The target is a YdhG-like domain-containing protein from Chloroflexota. Its binding site is a patch of strands and adjoining loops, where aromatic side chains lie among polar and charged ones.

Target sequence: MPLHQDSPTVLSVIDGMTKKRRALVMRLREIVLSLGGVEERTLYDHFCREWTPAFYTRGTQLCHVHDFGADLRATMFVGMKTLEPFIMASDGLSLENHRMVAETPAPRNTKELRMPITSMKDVDEFVALVRVKWEFVHRAGV

Starting binder, a 91-residue minibinder: MRRRLRPPTQDQFDEYVDIFLFYYDRFREERGRKPSPEELEDLVRSVFEDVEAAGLELDPEEFADRVAKAARQEYSPAAAEEFVDAIRRVA

The two are predicted to dock like this:
């Protein structure tokens, strides 16, 4: 199914959120788009039956955001053999971010980081991880 | 309109296999049951839509073979058959 034929825009999905969540997701979007070379899409989550904002660079998903009603979450996939060592070597992340990445279980070779977003501090912590993933993708010719 | 899609790297391909299995695990945890055949097709569509959004093209048979191998190890031979069937119906 072609994604852009009948999909809403990211902005229209954000407009449908509560006022507080709109502000949080707009800030996240602004920072992520400012990295450069980032494309935004909406993906249909067939489990939740809702459109979700998602951000890509050079063929790699940086992150996506779900408004589950009960809470707002931002998600990033982290390959254990590739991105995780790069994250753990980064000087630009808080100790909390380093701990969260290290402690996230990986049943296989990929970690699914799912962070609740309830404040601008949460946005700042999450986009710091996104920035490191962006740097990884743009540093290596992968 | 035609799109120019590229094959994924091996690391990208491996990651999408893991992502599908995350979707399957999450479904079972949140719903307390395995997905129906139609629901399983929906999870496959979520992966394929993400792959297309990334500008990539997965080989459905290679993807099916790989998730079936994982399913035999982590779940059951029956789950492996269900995964293959769902992927082929969506592809």
């Amino acid at each position: 199914m072609p994604l852009h034929q009948d999909s809403p825009t990211v902005l229209s999905v954000i407009d449908g959120m509560t006022k507080k969540r709109r502000a949080l997701v707009m800030r996240l979007r602004e920072i992520v788009l400012s990295l450069g070379g980032v494309e935004e899409r909406t993906l249909y989550d067939h489990f939740c039956r809702e459109w979700t904002p998602a951000f890509y660079t050079r063929g790699t998903q940086l992150c996506h955001v779900h408004d589950f009603g009960a809470d707002l979450r931002a998600t990033m996939f982290v390959g254990m053999k590739t991105l995780e060592p790069f994250i753990m070597a980064s000087d630009g992340l808080s100790l909390e971010n380093h701990r969260m990445v290290a402690e996230t279980p990986a049943p296989r070779n990929t970690k699914e980081l799912r962070m609740p977003i309830t404040s601008m501090k949460d946005v700042d912590e999450f986009v710091a991880l996104v920035r490191v993933k962006w740097e990884f993708v743009h540093r290596a010719g992968v | 309109m035609r799109r120019r899609l590229r094959p994924p790297t091996q690391d990208q391909f491996d990651e999408y296999v893991d992502i599908f299995l995350f979707y399957y695990d999450r479904f079972r945890e949140e719903r307390g049951r395995k997905p129906s055949p139609e629901e399983l097709e929906d999870l496959v569509r979520s992966v394929f839509e993400d792959v297309e959004a990334a500008g990539l093209e997965l080989d459905p048979e290679e993807f099916a073979d790989r998730v079936a191998k994982a399913a035999r190890q982590e779940y059951s031979p029956a789950a492996a058959e269900e995964f293959v069937d769902a992927i082929r119906r969506v592809a």

All structures and outcomes here are computed, not measured. The binder's first helix lies against the target's Phe77, Arg108 and Thr110, its second against Leu43, His46 and Tyr56, and its third reaches Arg108. Each mutant is built on the working design, the best binder so far, and compared with it.

We begin with alanine in place of Asp11, methionine in place of Arg31 and phenylalanine in place of Arg45. On the target, Asp11 grazes Thr82, Arg31 hydrogen-bonds to the Phe47 backbone, and Arg45 rests against His46. This mutant loses much of its predicted affinity. Ala11 and Met31 find no lasting partner, Phe45 turns to the target's Pro2, and binder Glu49 lets go of His46. Loosening the hold on the His46 loop probably contributes.

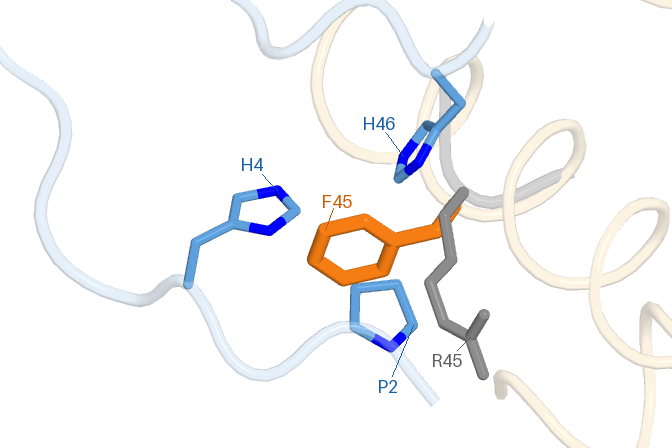
Phenylalanine in place of Arg45 near target Pro2 and His46, with the old side chain gray, the new one orange and the target blue. Only one of the repeated predictions is pictured each time, with dashes for its possible hydrogen bonds; some don't hold up in repeat predictions, and the text doesn't count them.

Next come serine in place of Arg3, glutamine in place of Arg45 and isoleucine in place of Glu49. Arg3 has no regular partner, while the other two hold the target's His46, Glu49 by a hydrogen bond. With these mutations, the binder is expected to bind far worse. Both positions release His46 and the binder shifts, again suggesting that this histidine is an anchor.

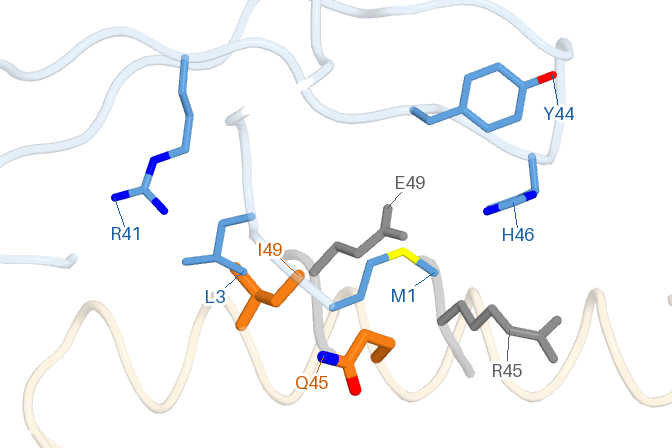
Isoleucine in place of Glu49 and glutamine in place of Arg45, near target Leu3, Arg41 and His46.

Lysine in place of Glu52 reverses a charge in the second helix that has no lasting target contact. The mutant is a comparable hit in the prediction, and Glu52 stays. Lysine also finds no partner, which likely explains the indifference.

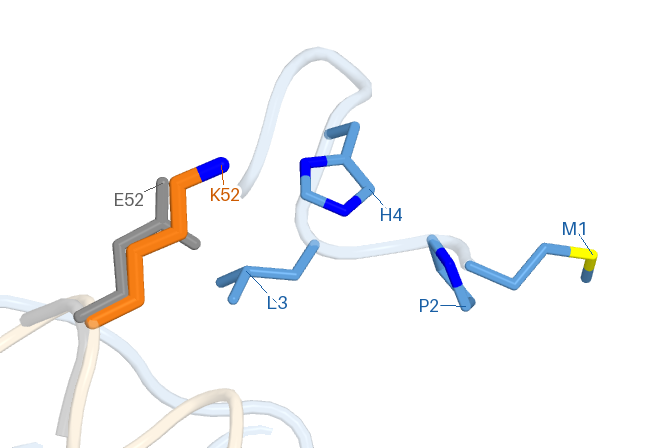
Lysine in place of Glu52, with target Met1 through His4.

Asparagine in place of Ser46 changes a second-helix residue that only brushes the target's Tyr44 and His46. The prediction has this mutant binding more tightly, and it becomes the working design. Asn46 hydrogen-bonds to the target's Asp45 and His46 backbone. Its longer amide seems to span a gap that serine cannot, outweighing the loss of binder Arg31's hydrogen bond.

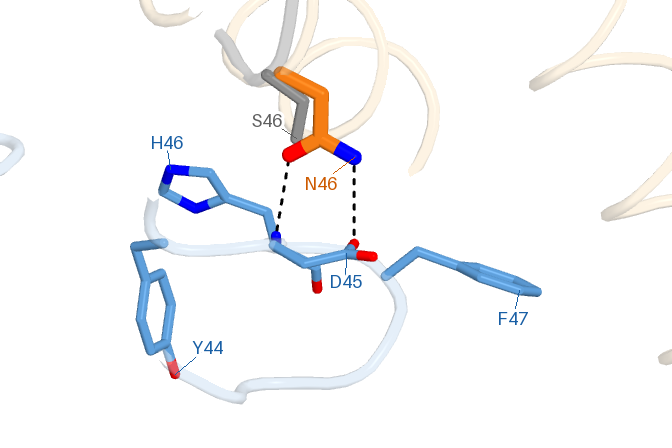
Asparagine in place of Ser46, beside target Asp45 and His46.

Now take glutamate in place of Gln12, a first-helix residue that hydrogen-bonds to the target's Thr60 and Gly59 backbone. Predicted affinity falls sharply. Glu12 loses its contacts, the binder shifts, and Asn46's hydrogen bonds break too. Glutamate has glutamine's shape but cannot donate a hydrogen bond, which is probably what this spot requires.

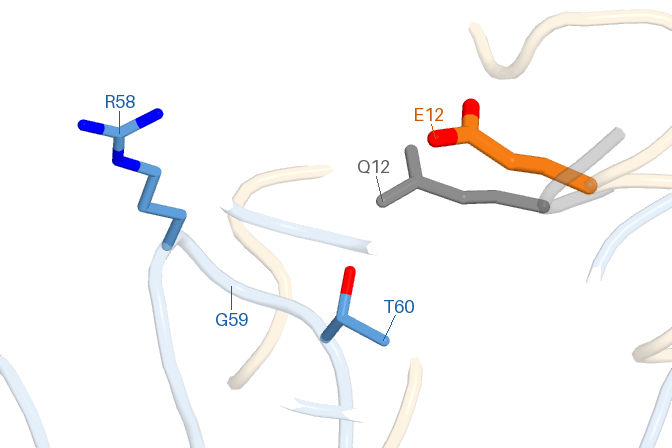
Glutamate in place of Gln12, beside target Gly59 and Thr60.

Another mutant has glutamine in place of both Glu15 and Asp18, and tryptophan in place of Asp50. On the target, Glu15 touches Thr110, Asp18 hydrogen-bonds to Asn109 and Thr110, and Asp50 to Tyr56 and Gln61. Modelled binding is far worse. No reliable arrangement of the complex emerges, perhaps because both aspartates' hydrogen-bond networks are disturbed at once.

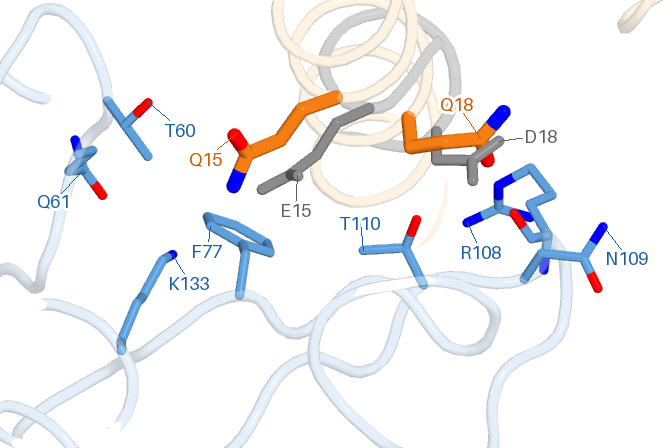
Glutamine in place of Asp18 and Glu15, near target Arg108, Asn109 and Thr110.

Consider leucine in place of Phe22, with phenylalanine in place of both Glu30 and Arg45. Phe22 covers the target's Phe77 and much of the stretch from Pro107 to Glu112, Glu30 skims Phe47 and Arg114, and Arg45 leans on His46. The computed result is a weaker hit. Leu22 covers less of that stretch, Phe30 finds no partner, and Phe45 touches the target's Met1 and His46. The cost cannot be assigned to one mutation.

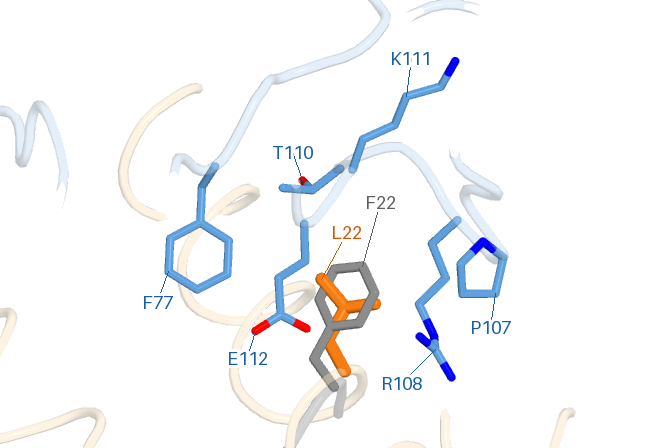
Leucine in place of Phe22, near target Phe77, Pro107 and Thr110.

Next are asparagine in place of Asp25, threonine in place of Asp42 and phenylalanine in place of Leu56. The aspartates form salt bridges with the target's Arg108 and Arg49 respectively, and Leu56 just reaches Gly59. Probably, this mutant binds much less tightly. Thr42 hydrogen-bonds to the target's His46, but both bridges disappear and the binder moves. Neutral side chains seem poor substitutes opposite these arginines.

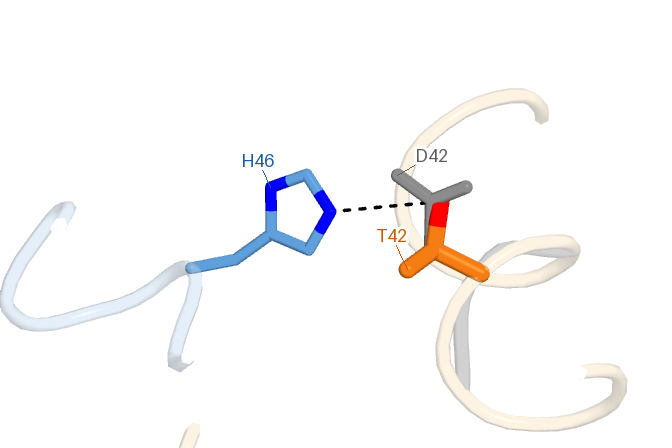
Threonine in place of Asp42 at target His46, with the old binder overlaid on the new pose.

Glutamate in place of Gln12 returns, with lysine in place of Asn46 and glutamine in place of Glu74. On the target, Gln12 holds Gly59 and Thr60, Asn46 holds Asp45 and His46, and Glu74 pairs with Arg108. The mutant shows a large predicted loss of affinity. The binder shifts, Lys46 makes only glancing contact, and Gln74 trades the salt bridge for a hydrogen bond. Glu12, again unpartnered, could explain the loss alone.

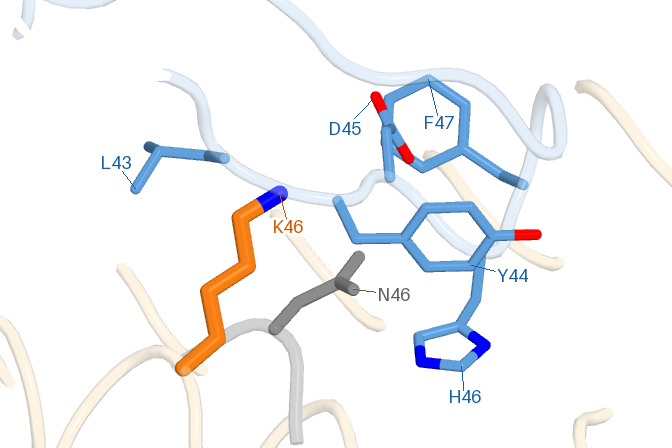
Lysine in place of Asn46, near target Leu43, Tyr44 and Asp45.

Now try tyrosine in place of Ile19, lysine in place of Phe22 and leucine in place of Asp42. The first two sit on the target's Phe77, and Asp42 pairs with Arg49. The binder is predicted to bind far worse, and it has no trustworthy placement on the target. Putting a charge against the Phe77 ring while giving up a salt bridge is a plausible cause.

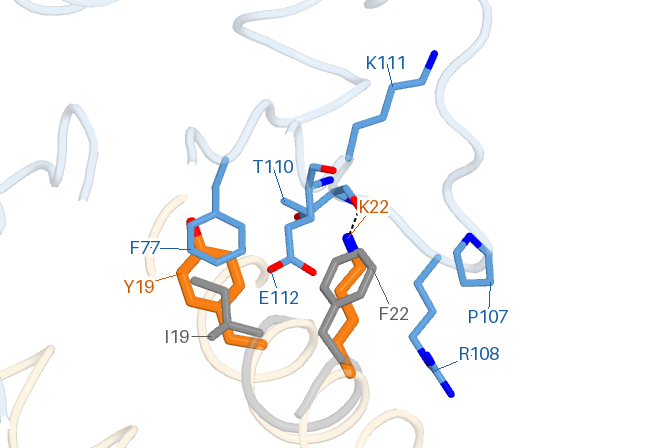
Lysine in place of Phe22 and tyrosine in place of Ile19, near target Phe77 and Thr110.

Glutamate in place of Ala53 alters a second-helix residue nestled against the target's Arg41 and Tyr56. It makes a much weaker predicted hit. Glu53 gains a salt bridge to Arg41, but leaves Tyr56 and approaches the target's negative Glu39, while binder Asp50 loses its bond to Gln61. The bridge apparently cannot repay the repulsion and lost contacts.

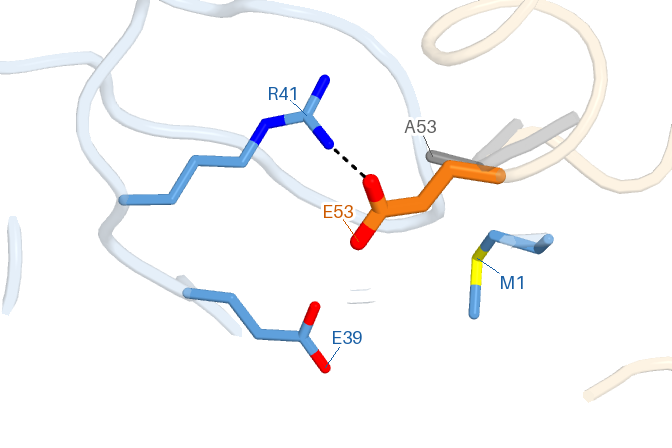
Glutamate in place of Ala53 near target Glu39 and Arg41, with the old binder overlaid on the new pose.

In the first helix, take glutamine in place of Asp11, methionine in place of Ile19 and phenylalanine in place of Arg26. On the target, Asp11 grazes Thr82, Ile19 touches Phe77, and Arg26 pairs with Glu112 alongside Arg114. Binding is expected to be much less tight. Gln11 settles on Thr82, Met19 keeps Phe77, and Phe26 meets Phe47 and Arg114. The missing Glu112 salt bridge is the likeliest cost.

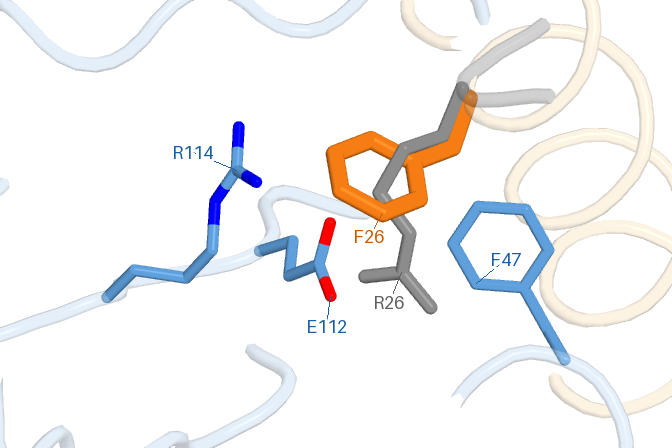
Phenylalanine in place of Arg26, near target Phe47, Glu112 and Arg114.

Then come arginine in place of Leu21, aspartate in place of Glu49 and leucine in place of Ala53. On the target, Leu21 lies along Arg108, Glu49 hydrogen-bonds to His46, and Ala53 touches Arg41 and Tyr56. This mutant gains predicted affinity and becomes the working design. Asp49 preserves the hydrogen bond, and Leu53 keeps alanine's partners while adding the target's Leu43. That fuller nonpolar contact may offset Arg21's like charge beside Arg108, though no mutation is tested alone.

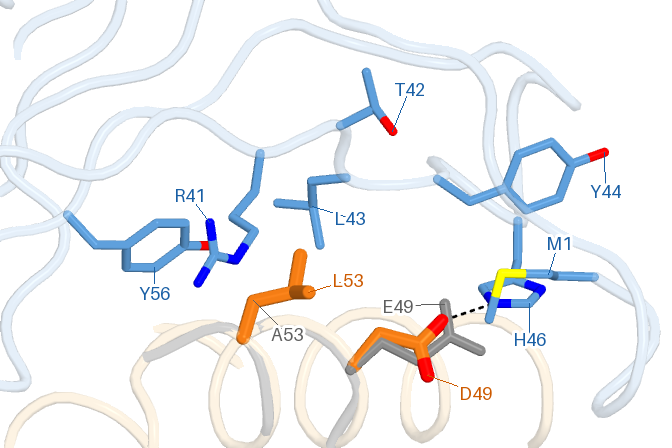
Aspartate in place of Glu49 and leucine in place of Ala53, near target Arg41, Leu43, His46 and Tyr56.

The next mutant carries phenylalanine in place of Arg21, isoleucine in place of Phe22 and aspartate in place of Glu74. Arg21 and Glu74 both meet the target's Arg108, and Phe22 spreads over Phe77 and its surroundings. The binder is predicted to bind better, so all three mutations are carried forward. Phe21 lies against Arg108 without repelling it, and Asp74 keeps the salt bridge. Ile22 retains the target's Phe77, Thr110 and Glu112, while binder Tyr23 joins it on Phe77 and Glu30 pairs with target Arg114. Charge relief and repacking may share the credit.

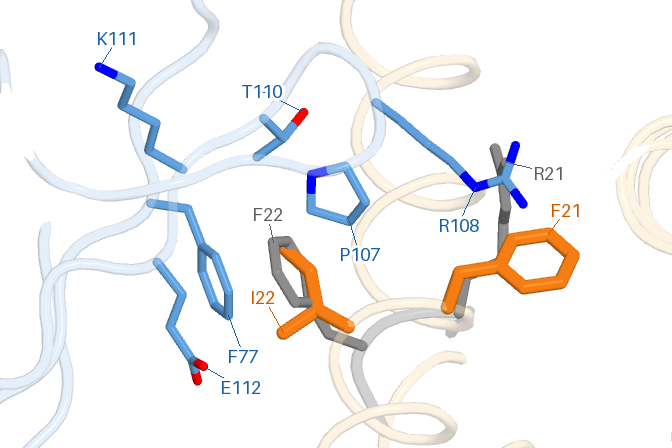
Isoleucine in place of Phe22 and phenylalanine in place of Arg21, near target Phe77, Arg108 and Thr110.

Asparagine in place of Asp11 removes a charge that lightly touches the target's Thr82. The prediction is a comparable hit, and Asp11 stays. Asparagine's contact is equally faint, so charge probably matters little here.

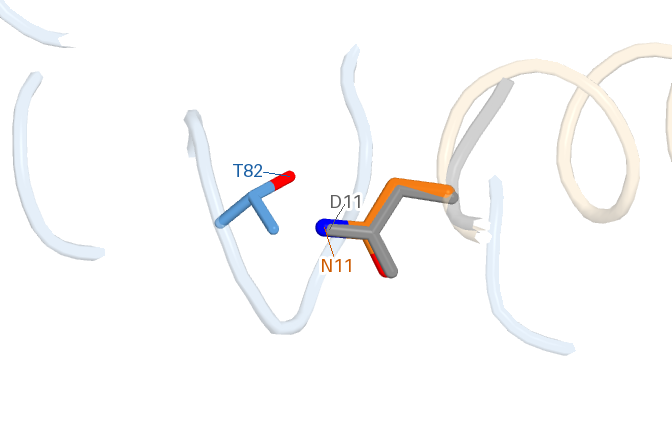
Asparagine in place of Asp11, beside target Thr82.

Glycine in place of Ala70 trims a third-helix residue at the fringe of the target's Arg108. Probably, the mutant binds about as tightly, and the working design is unchanged. Gly70 stays marginally in touch, suggesting that the methyl group adds little.

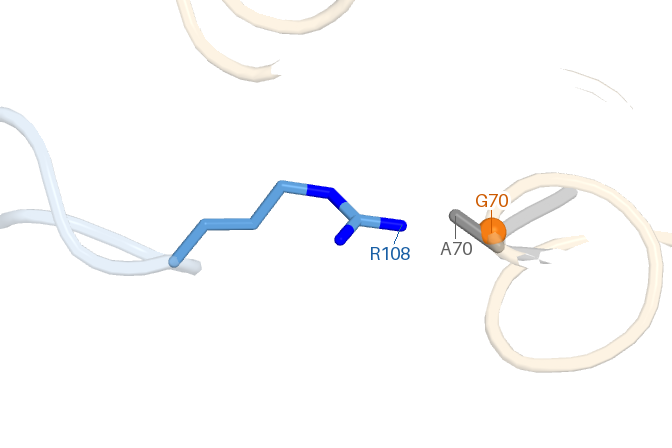
Glycine in place of Ala70, beside target Arg108.

Now combine lysine in place of Glu15, phenylalanine in place of Arg26 and isoleucine in place of Ala70. On the target, Glu15 rests on Thr110, Arg26 pairs with Glu112, and Ala70 skirts Arg108. Predicted affinity drops steeply. Lys15 largely withdraws, Ile70 adds no firm contact, and the salt bridges to Glu112 and Arg114 both vanish. Both mutants with Phe26 fare poorly, which points to Arg26 without isolating it.

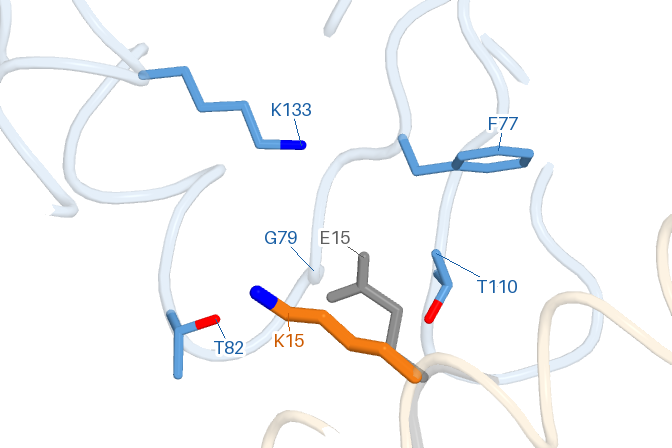
Lysine in place of Glu15, near target Phe77, Thr110 and Lys133.

The best design overall carries Phe21, Ile22, Asn46, Asp49, Leu53 and Asp74. It is predicted to bind far better than the starting binder, with a confidently modelled interface.

Final sequence: MRRRLRPPTQDQFDEYVDIFFIYYDRFREERGRKPSPEELEDLVRNVFDDVELAGLELDPEEFADRVAKAARQDYSPAAAEEFVDAIRRVA

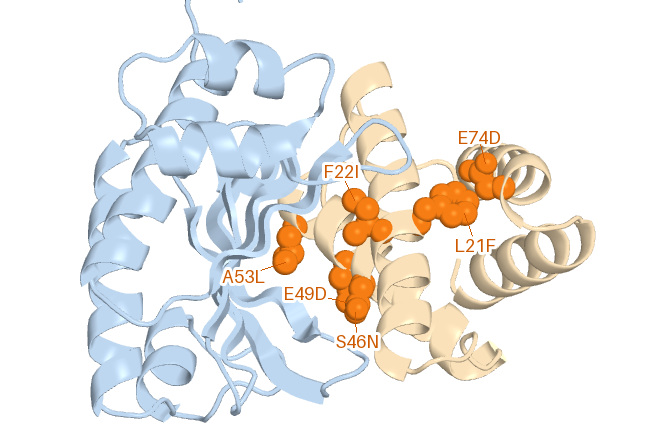
The final complex, with the target pale blue, the binder pale orange and the side chains changed from the start as orange spheres.

For this target, the predictions favor nonpolar side chains at binder positions 19 and 22 over the target's Phe77, an aromatic ring at 21 along Arg108, and leucine at 53 against Leu43 and Tyr56. Single mutations give the firmest evidence for the polar positions: glutamine at 12 for the target's Gly59 backbone, and asparagine at 46 for its His46 backbone. Mutants with several changes suggest keeping aspartate at 18 and 50 for their hydrogen bonds, acids at 42, 49 and 74 facing the target's Arg49, His46 and Arg108, and arginine at 26 and 45 facing its Glu112 and His46. The predictions disfavor glutamate at 12 or 53 and, less certainly, lysine at 22 or swapping a salt bridge for a hydrophobic group. Single changes at the peripheral positions 11, 52 and 70 make little predicted difference.